The target is an acylphosphatase-like domain-containing protein from Hyphomicrobiales.

Target sequence: MHNHYSTDVEGGAPVRRRYAISGRLEVASYLEFVAERARWLDIRGWVSADGSAVTLVAAGPEALVGALEMACTLGPLEALVETIEAVDEAGPVGNGFEVRGGVSR

Starting nanobody, numbered sequentially along the chain: QVQLQESGGGLVQAGGSLRLSCAASGSSVRFDDFGWYRQAPGKEREFVAAITRSGDKAYRDSVKGRFTISRDNAKNTVYLQMNSLKPEDTAVYYCAAYNYSGVIVHFYWGQGTQVTVSS

This is the structural model for those sequences.
């Protein structure tokens, strides 16, 4: 049967991108912000942090992945994003969007 | 040096229309993507619309069918046509532009333009 997610989304060819994001971030709130926005946009993938370095993998129509990228440059009110690096990436992505690893105490 | 300037905001009654423009000028930097975001008082900034270099578009669900993003590459300009405006569309609207240099993402934001929709 038709799947709303696979055929009706205006937004271009599917892409999978890996982002490395750094800056002056409150990491726990930044990861939650990214995950919330990814779910609103129906983006599959995950986000994690290692210290203050954030990794995001996002898969979906190119324009929607770009919208998530734009949101990530803003972040929540406290965030100051300084750099974003992006590469296209192959490989499997699970269903949905998850926060992985998270911040250790 | 790249400059983004929004225009076209203002006061409009509910049901009305506005057309926002955001001109990108300066060096001959070619942008890959443009987008529109908005921020209402006391709220977080939220995605409105995006357009890729190839013209593929995406919208926030609450504006689909009412708002249209477009671009004119010859003028380095992105537009947002906003129809059937509602009071909940009241916000400062920001444009954003992006280009890639290798793996580095260069991102730019405008200063914002106020849109106020009265009932």
């Amino acid at each position: 049967m038709h799947n709303h997610y696979s055929t009706d989304v205006e937004g271009g060819a599917p892409v999978r991108r890996r982002y490395a994001i750094s800056g002056r971030l409150e990491v726990a709130s930044y990861l939650e912000f990214v995950a919330e926005r990814a779910r609103w946009l129906d983006i599959r993938g995950w986000v994690s942090a290692d210290g203050s370095a954030v990794t995001l993998v996002a898969a979906g129509p190119e324009a929607l992945v770009g919208a998530l990228e734009m949101a990530c440059t803003l972040g929540p009110l406290e965030a100051l994003v300084e750099t974003i690096e992006a590469v296209d990436e192959a490989g499997p992505v699970g269903n949905g969007f998850e926060v992985r690893g998270g911040v250790s105490r | 040096q790249v400059q983004l300037q929004e225009s076209g905001g203002g006061l409009v009654q509910a049901g009305g229309s506005l057309r926002l423009s955001c001109a990108a000028s300066g060096s001959s930097v070619r942008f890959d993507d443009f987008g529109w975001y908005r921020q209402a008082p006391g709220k977080e900034r939220e995605f409105v619309a995006a357009i890729t270099r190839s013209g593929d578009k995406a919208y926030r669900d609450s504006v689909k069918g009412r708002f249209t993003i477009s671009r004119d590459n010859a003028k380095n300009t992105v537009y947002l046509q906003m129809n059937s405006l509602k009071p909940e569309d009241t916000a400062v609207y920001y444009c954003a532009a992006y280009n890639y240099s290798g793996v580095i993402v260069h991102f730019y934001w405008g200063q914002g333009t106020q849109v106020t929709v009265s009932s």

Every structure and binding outcome here comes from prediction, and none has been measured.

Would the Asp56→Leu variant be preferred over the starting nanobody for engaging the target?

Result: No, the starting design is predicted to bind better and remains the current lead. In CDR2, Asp56 rests against target Gly11 and Gly12, near the like charge of target Glu62. Leucine removes that repulsion, yet the variant has no reliable modelled placement, so a small polar residue may suit this loop better.

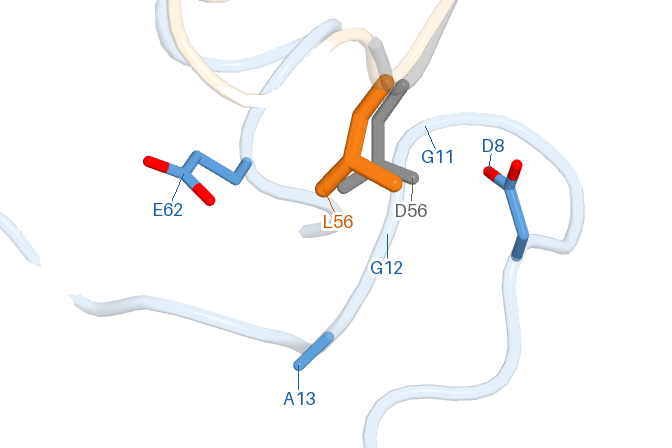
Asp56→Leu near target Gly11, Gly12 and Glu62, with the old side chain gray, the new one orange and target residues blue. In every panel, a dashed line is a polar contact in that particular model; only those that persist from model to model count as bonds in the text.

How would you describe the impact of Ala50→Phe with Ala58→Tyr on binding?

Result: Strongly negative, by prediction. In CDR2, Ala50 only grazes target Ala63, Ala67 and Met70, while Ala58 sits against target Ala63 and Leu64. No convincing complex forms with the two rings. They may crowd the target helix, though the blame cannot be divided between them.

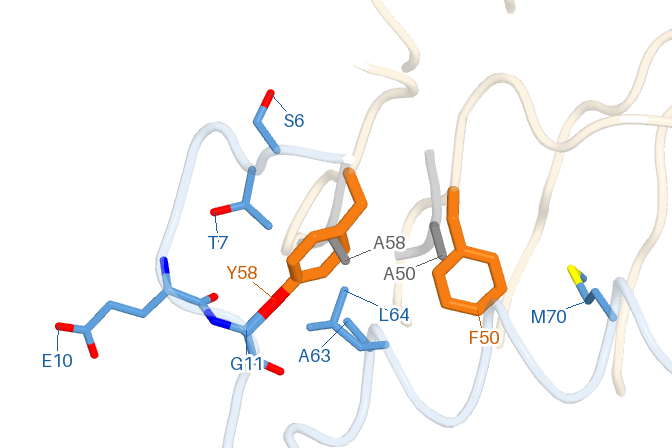
Ala50→Phe and Ala58→Tyr with target Glu10, Gly11, Ala63, Leu64 and Met70.

In short, what is the expected effect of Lys57→Asn?

Result: It is expected to diminish binding greatly. Lys57 in CDR2 shares a backbone-to-backbone hydrogen bond with target Gly11. Asparagine could in principle keep that bond, so the contacts do not explain why the variant finds no dependable position.

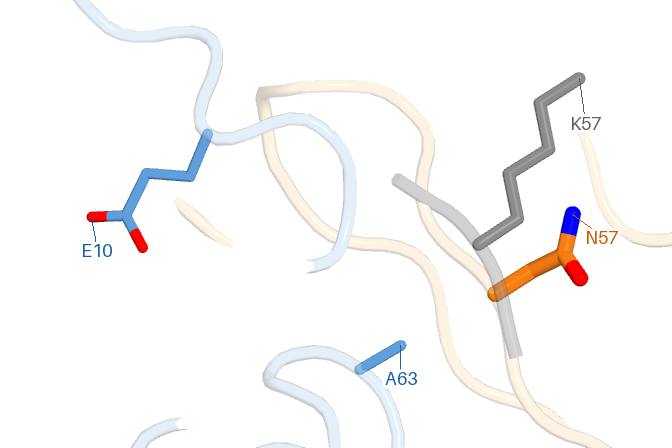
Lys57→Asn beside target Glu10 and Ala63.

Can you identify the impact of Phe107→Gln on binding strength?

Result: Predicted binding strength decreases sharply. The CDR3 ring of Phe107 lies against Thr73 on a target helix, and with glutamine the binding mode becomes uncertain. A flexible polar amide is probably a poor substitute for that flat, nonpolar surface.

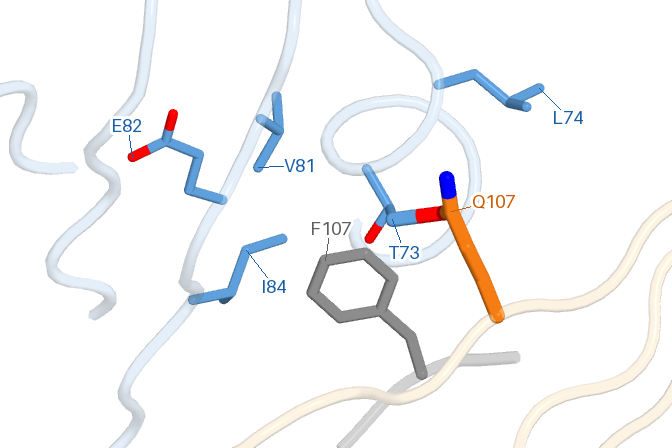
Phe107→Gln among target Thr73, Leu74, Val81 and Ile84.

Would a variant with Gly35→Glu and Tyr59→Phe be preferred over the current lead?

Result: No, the lead is predicted to bind far better. Gly35 in CDR1 just reaches target Met70, and Tyr59 in CDR2 brushes target Glu10. The variant cannot be placed with confidence. A charged side chain beside the methionine is a plausible cause, but loss of the tyrosine hydroxyl may also matter.

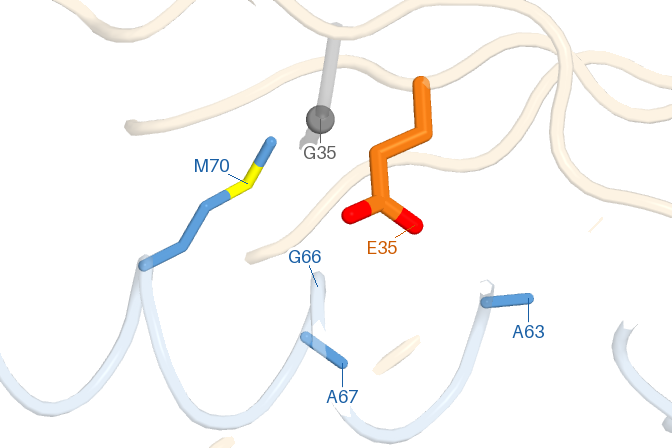
Gly35→Glu facing target Ala63, Gly66, Ala67 and Met70.

How would you describe the impact of Lys57→Arg together with Phe107→Ser?

Result: Very negative, according to the prediction. In the lead, Lys57 bonds through its backbone to target Gly11 and Phe107 covers target Thr73, whereas the variant has no settled arrangement. Arginine keeps the charge while serine gives up the whole ring, making serine the likelier cause, although neither is tested alone.

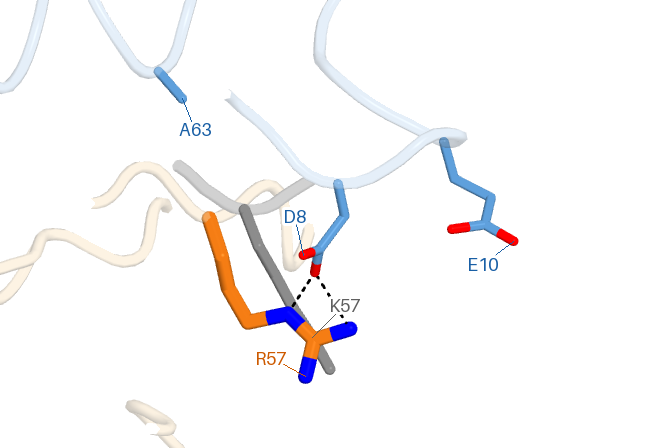
Lys57→Arg near target Asp8, Glu10 and Ala63.

What is the expected effect of combining Thr52→Trp and Tyr98→Phe?

Result: Binding is expected to be much weaker. Thr52 in CDR2 contacts target Glu62 and Ala63, and Tyr98 in CDR3 contacts target Glu69 and Met70. No trustworthy complex emerges after the change. Tryptophan may be too bulky, or phenylalanine may lack a polar group needed near target Glu69.

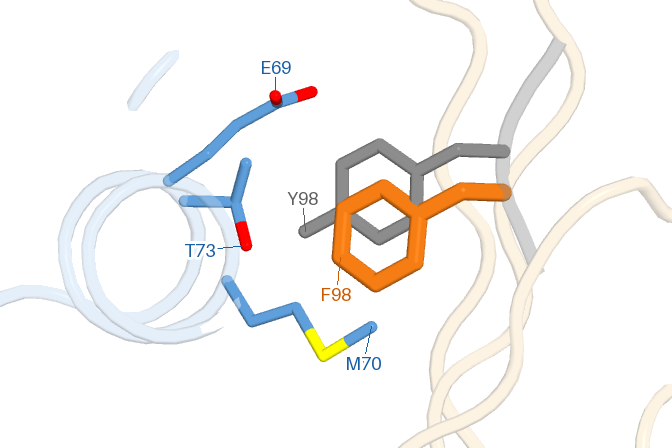
Tyr98→Phe with target Glu69, Met70 and Thr73.

What impact does Val103→Thr have on binding strength?

Result: Predicted binding strength increases, and this variant becomes the current lead. Val103 in CDR3 touches Glu85 and Val87 on a target strand and pairs its backbone with target Ala86. Threonine keeps the backbone bond and the Val87 contact but no longer leans on Glu85. A similarly shaped but more polar side chain may be more comfortable beside that acidic residue.

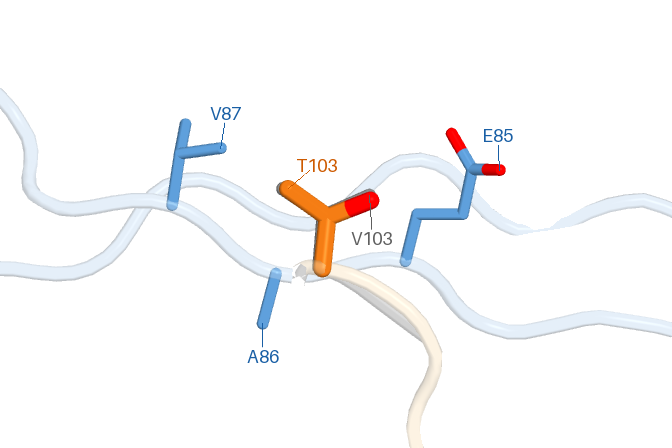
Val103→Thr alongside target Glu85, Ala86 and Val87.

Would a variant with Ile104→Asn and Phe107→Leu engage the target better than the current lead?

Result: No, its predicted binding is far weaker. In the lead's CDR3, Ile104 rests on target Glu85, and Phe107 now meets target Ile84 as well as Thr73. Both mutations reduce nonpolar surface, which may be why the variant lacks a well-defined bound position.

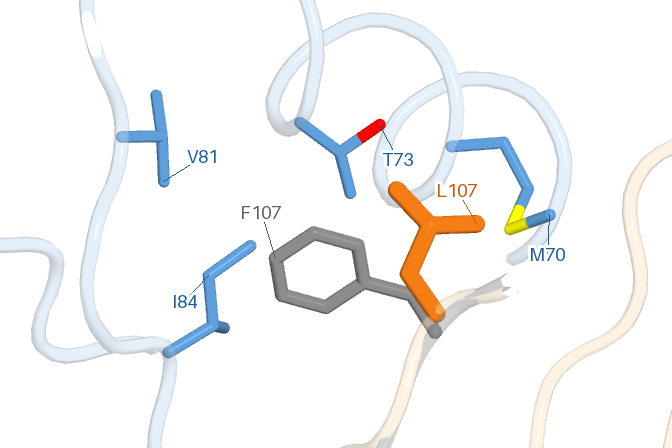
Phe107→Leu overlaid on the earlier design's pose, with target Met70, Thr73, Val81 and Ile84.

How would you describe the impact of Phe107→Leu alone?

Result: Strongly negative in the prediction, again without a reliable placement. This mutation is damaging even with binder Ile104 intact, which leaves the effect of Ile104→Asn unknown. Since leucine is also hydrophobic, the patch at target Thr73 and Ile84 seems to need the size or flatness of phenylalanine too.

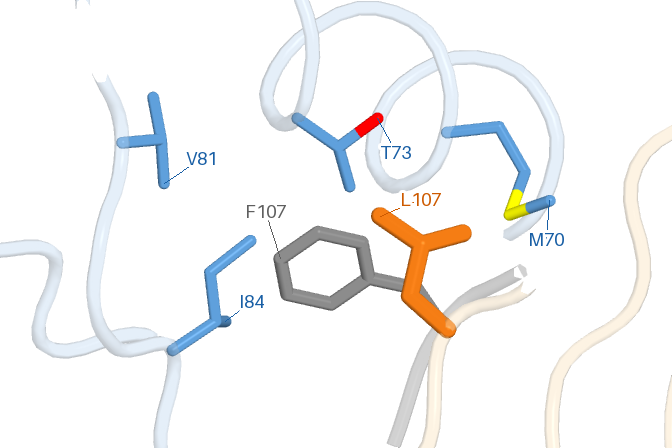
Phe107→Leu superimposed on the earlier design's pose, beside target Met70, Thr73, Val81 and Ile84.

Briefly, what is the expected effect of Tyr98→His with Thr103→Arg?

Result: The pair is expected to enhance binding, and both mutations enter the current lead. His98 keeps the hydrogen bond to target Glu69 that tyrosine makes in the previous lead, holds the contacts with target Glu69 and Met70, and adds Gly66. Arg103 preserves the interactions with target Ala86 and Val87 and forms a salt bridge with Glu85.

Elsewhere, binder Phe107 gains contact with target Met70, while binder Ala58 loses target Ala63. A compact polar ring and a complementary charge could both help, but this variant does not separate them.

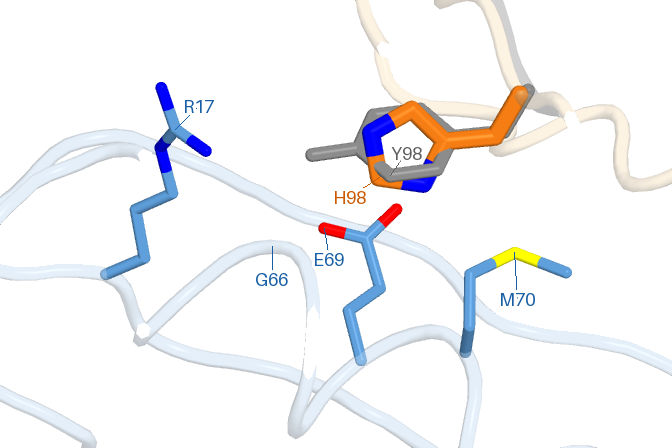
Tyr98→His near target Arg17, Gly66, Glu69 and Met70.

Can you identify the impact of Val105→Thr on binding strength?

Result: Computed binding strength decreases. Val105 in CDR3 lies against target Glu69 and Ile84 and pairs with the Ile84 backbone. Threonine retains all this and adds hydrogen bonds to both residues. However, binder His98 loses its packing against target Gly66 and Glu69, and binder Tyr100 loses a hydrogen bond to target Arg17. The new bonds apparently do not repay those losses or the likely cost of taking a hydroxyl out of water.

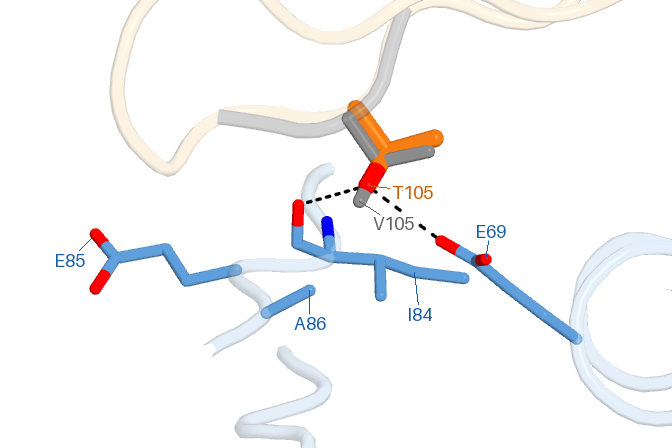
Val105→Thr with target Glu69, Ile84, Glu85 and Ala86.

Would the His98→Tyr variant, keeping Arg103, be preferred over the current lead?

Result: No, the lead is predicted to bind better. Tyrosine reaches the same target residues, Gly66, Glu69 and Met70, and still hydrogen-bonds to Glu69. The losses are nearby: binder Tyr100 no longer rests on target Glu69, nor binder Phe107 on target Met70. Histidine therefore contributes in its own right, perhaps by leaving its neighbours more room.

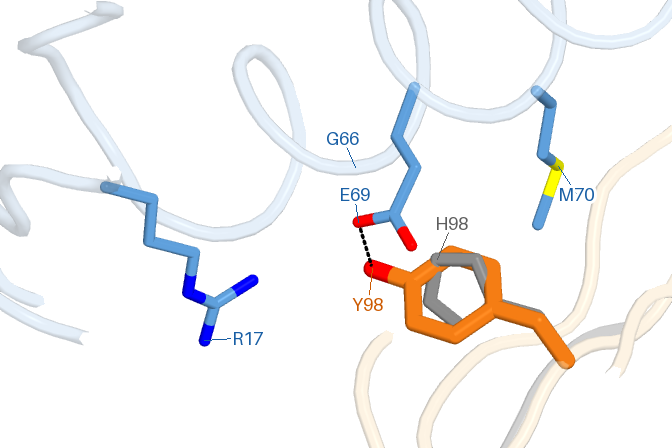
His98→Tyr beside target Arg17, Gly66, Glu69 and Met70.

How would you describe the impact of Tyr100→Arg?

Result: Positive, by prediction, and the variant becomes the current lead. Tyr100 in CDR3 hydrogen-bonds to target Arg17 and Glu69 and touches Glu69 and Ala86. Arginine keeps the Ala86 contact and trades the rest for a salt bridge with target Asp88. That pairing plausibly outweighs the like charge of target Arg17 nearby.

The surroundings shift as well. Binder Ala58 regains target Ala63, binder Phe107 exchanges target Met70 for Val81, and binder His98 loses target Gly66. Binder Asp33 now lies near target Glu69 instead of Glu62.

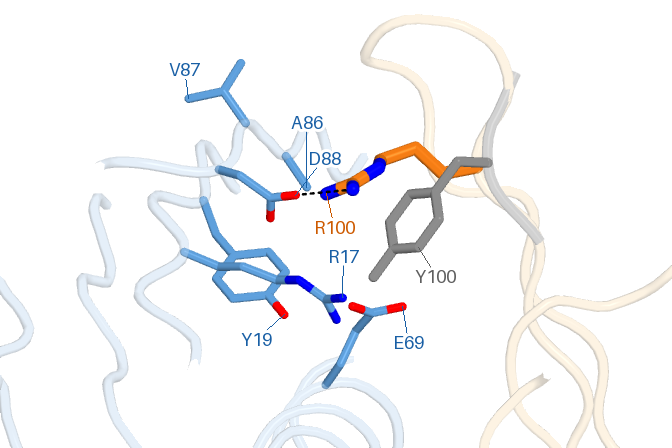
Tyr100→Arg among target Arg17, Glu69, Ala86 and Asp88.

What is the expected effect of His98→Tyr combined with Phe107→His?

Result: The combination is expected to diminish binding greatly. Tyr98 gives up target Glu69, hydrogen-bonds to target Arg17 and sits against Gly66 and Met70. His107 takes over the bond to target Glu69 and contacts Met70, Thr73 and Ile84, but loses Val81. Binder Ala58 also parts from target Ala63. A polar ring may fit the patch at binder position 107 poorly, though either mutation could drive the decline.

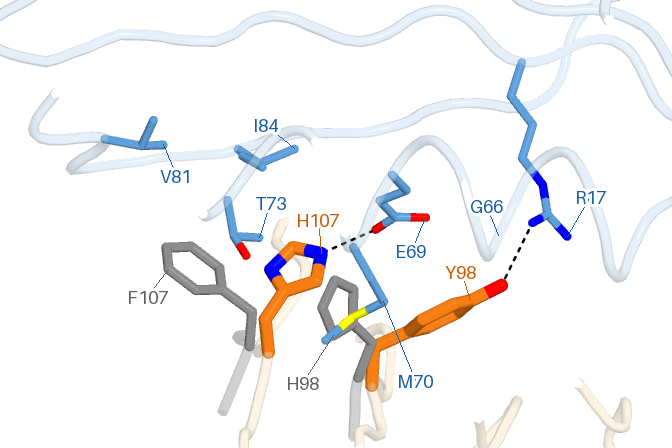
His98→Tyr and Phe107→His with target Arg17, Glu69, Met70, Thr73, Val81 and Ile84.

What impact does Gly35→Arg have on binding strength?

Result: Predicted binding strength falls steeply. Binder Gly35 makes only glancing contact with target Met70, and with arginine no credible complex is modelled. As with the earlier glutamate, there is probably no room for a long, charged side chain. A residue with little contact is not necessarily free to change.

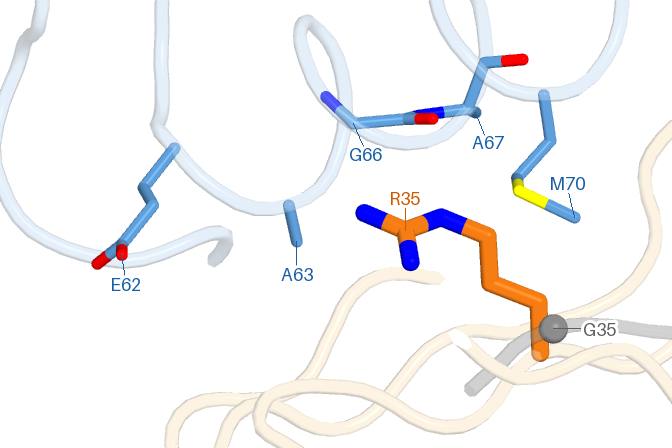
Gly35→Arg facing target Glu62, Ala63, Gly66, Ala67 and Met70.

Would a variant with Arg100→Tyr and Arg103→Val be preferred over the current lead?

Result: No, the lead is modelled as the better binder. Tyr100 recovers its hydrogen bonds to target Arg17 and Glu69 but gives up the salt bridge with Asp88. Val103 keeps the interactions with target Ala86 and Val87 and adds contact with Glu85. Arg103 no longer bridges to target Glu85 in this lead, so the lost Asp88 pairing is the more apparent explanation, in line with the single mutation at position 100.

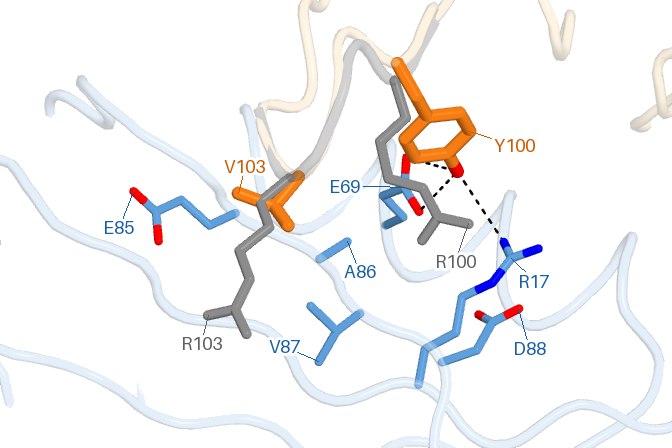
Arg100→Tyr and Arg103→Val with target Arg17, Glu69, Glu85, Ala86, Val87 and Asp88.

How would you describe the impact of His98→Tyr alone, now that Arg100 is present?

Result: Strongly negative, as computed. Tyrosine keeps histidine's interactions with target Glu69 and Met70, adding a hydrogen bond to target Arg17 and contact with Gly66. Binder Arg60 gains contact with target Trp40, while binder Phe107 loses target Val81. These contacts do not readily explain so large a drop. Because this mutation is so costly alone, the earlier double variant cannot establish that Phe107→His is harmful.

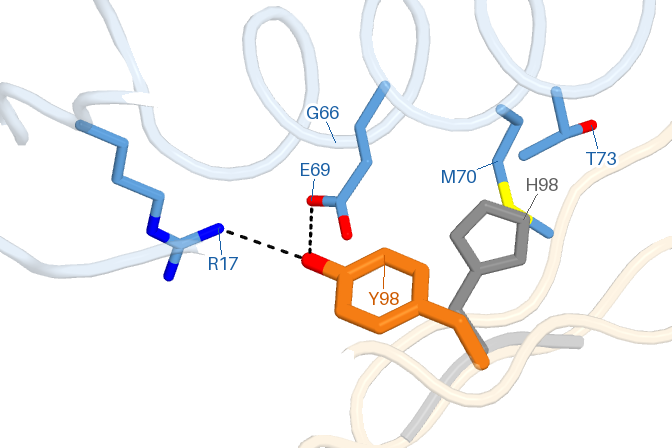
His98→Tyr near target Arg17, Gly66, Glu69, Met70 and Thr73.

The best design overall carries Tyr98→His, Tyr100→Arg and Val103→Arg, all in CDR3, and is predicted to bind far better than the starting nanobody.

Final sequence: QVQLQESGGGLVQAGGSLRLSCAASGSSVRFDDFGWYRQAPGKEREFVAAITRSGDKAYRDSVKGRFTISRDNAKNTVYLQMNSLKPEDTAVYYCAAHNRSGRIVHFYWGQGTQVTVSS

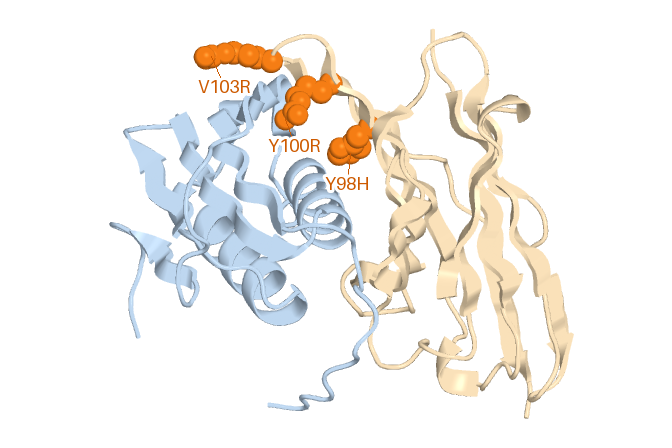
The whole final complex, with the target pale blue, the binder pale orange and side chains that differ from the start as orange spheres.

The predictions favor a binder that covers the target's helical face with largely nonpolar side chains and runs CDR3 along the neighbouring strand. Framework Tyr37, Phe47 and Trp109 together cover target Leu41, Leu64, Ala67, Met70, Ala71 and Leu74, while binder Glu44 and Lys64 pair with target Arg37 and Glu10. These framework roles rest on the modelled structure alone, since no variant tests them.

In CDR3, the backbones of residues 103 and 105 bond to target Ala86 and Ile84. The favored side chains are a compact histidine at 98 for target Glu69 and Met70, arginine at 100 for target Asp88, nonpolar valine at 105, and phenylalanine at 107 for target Thr73, Val81 and Ile84. Position 103 appears to suit polar residues: threonine improves on valine, and arginine is carried forward although its own contribution is never isolated.

The predictions argue against long charged residues at binder position 35, aromatic rings at 50 and 58 together, leucine at 56, asparagine at 57, a return to tyrosine at 98, threonine at 105 and the nonaromatic replacements tried at 107. Extra hydrogen bonds are not enough to improve predicted binding here, so check what each mutation does to the packing around it.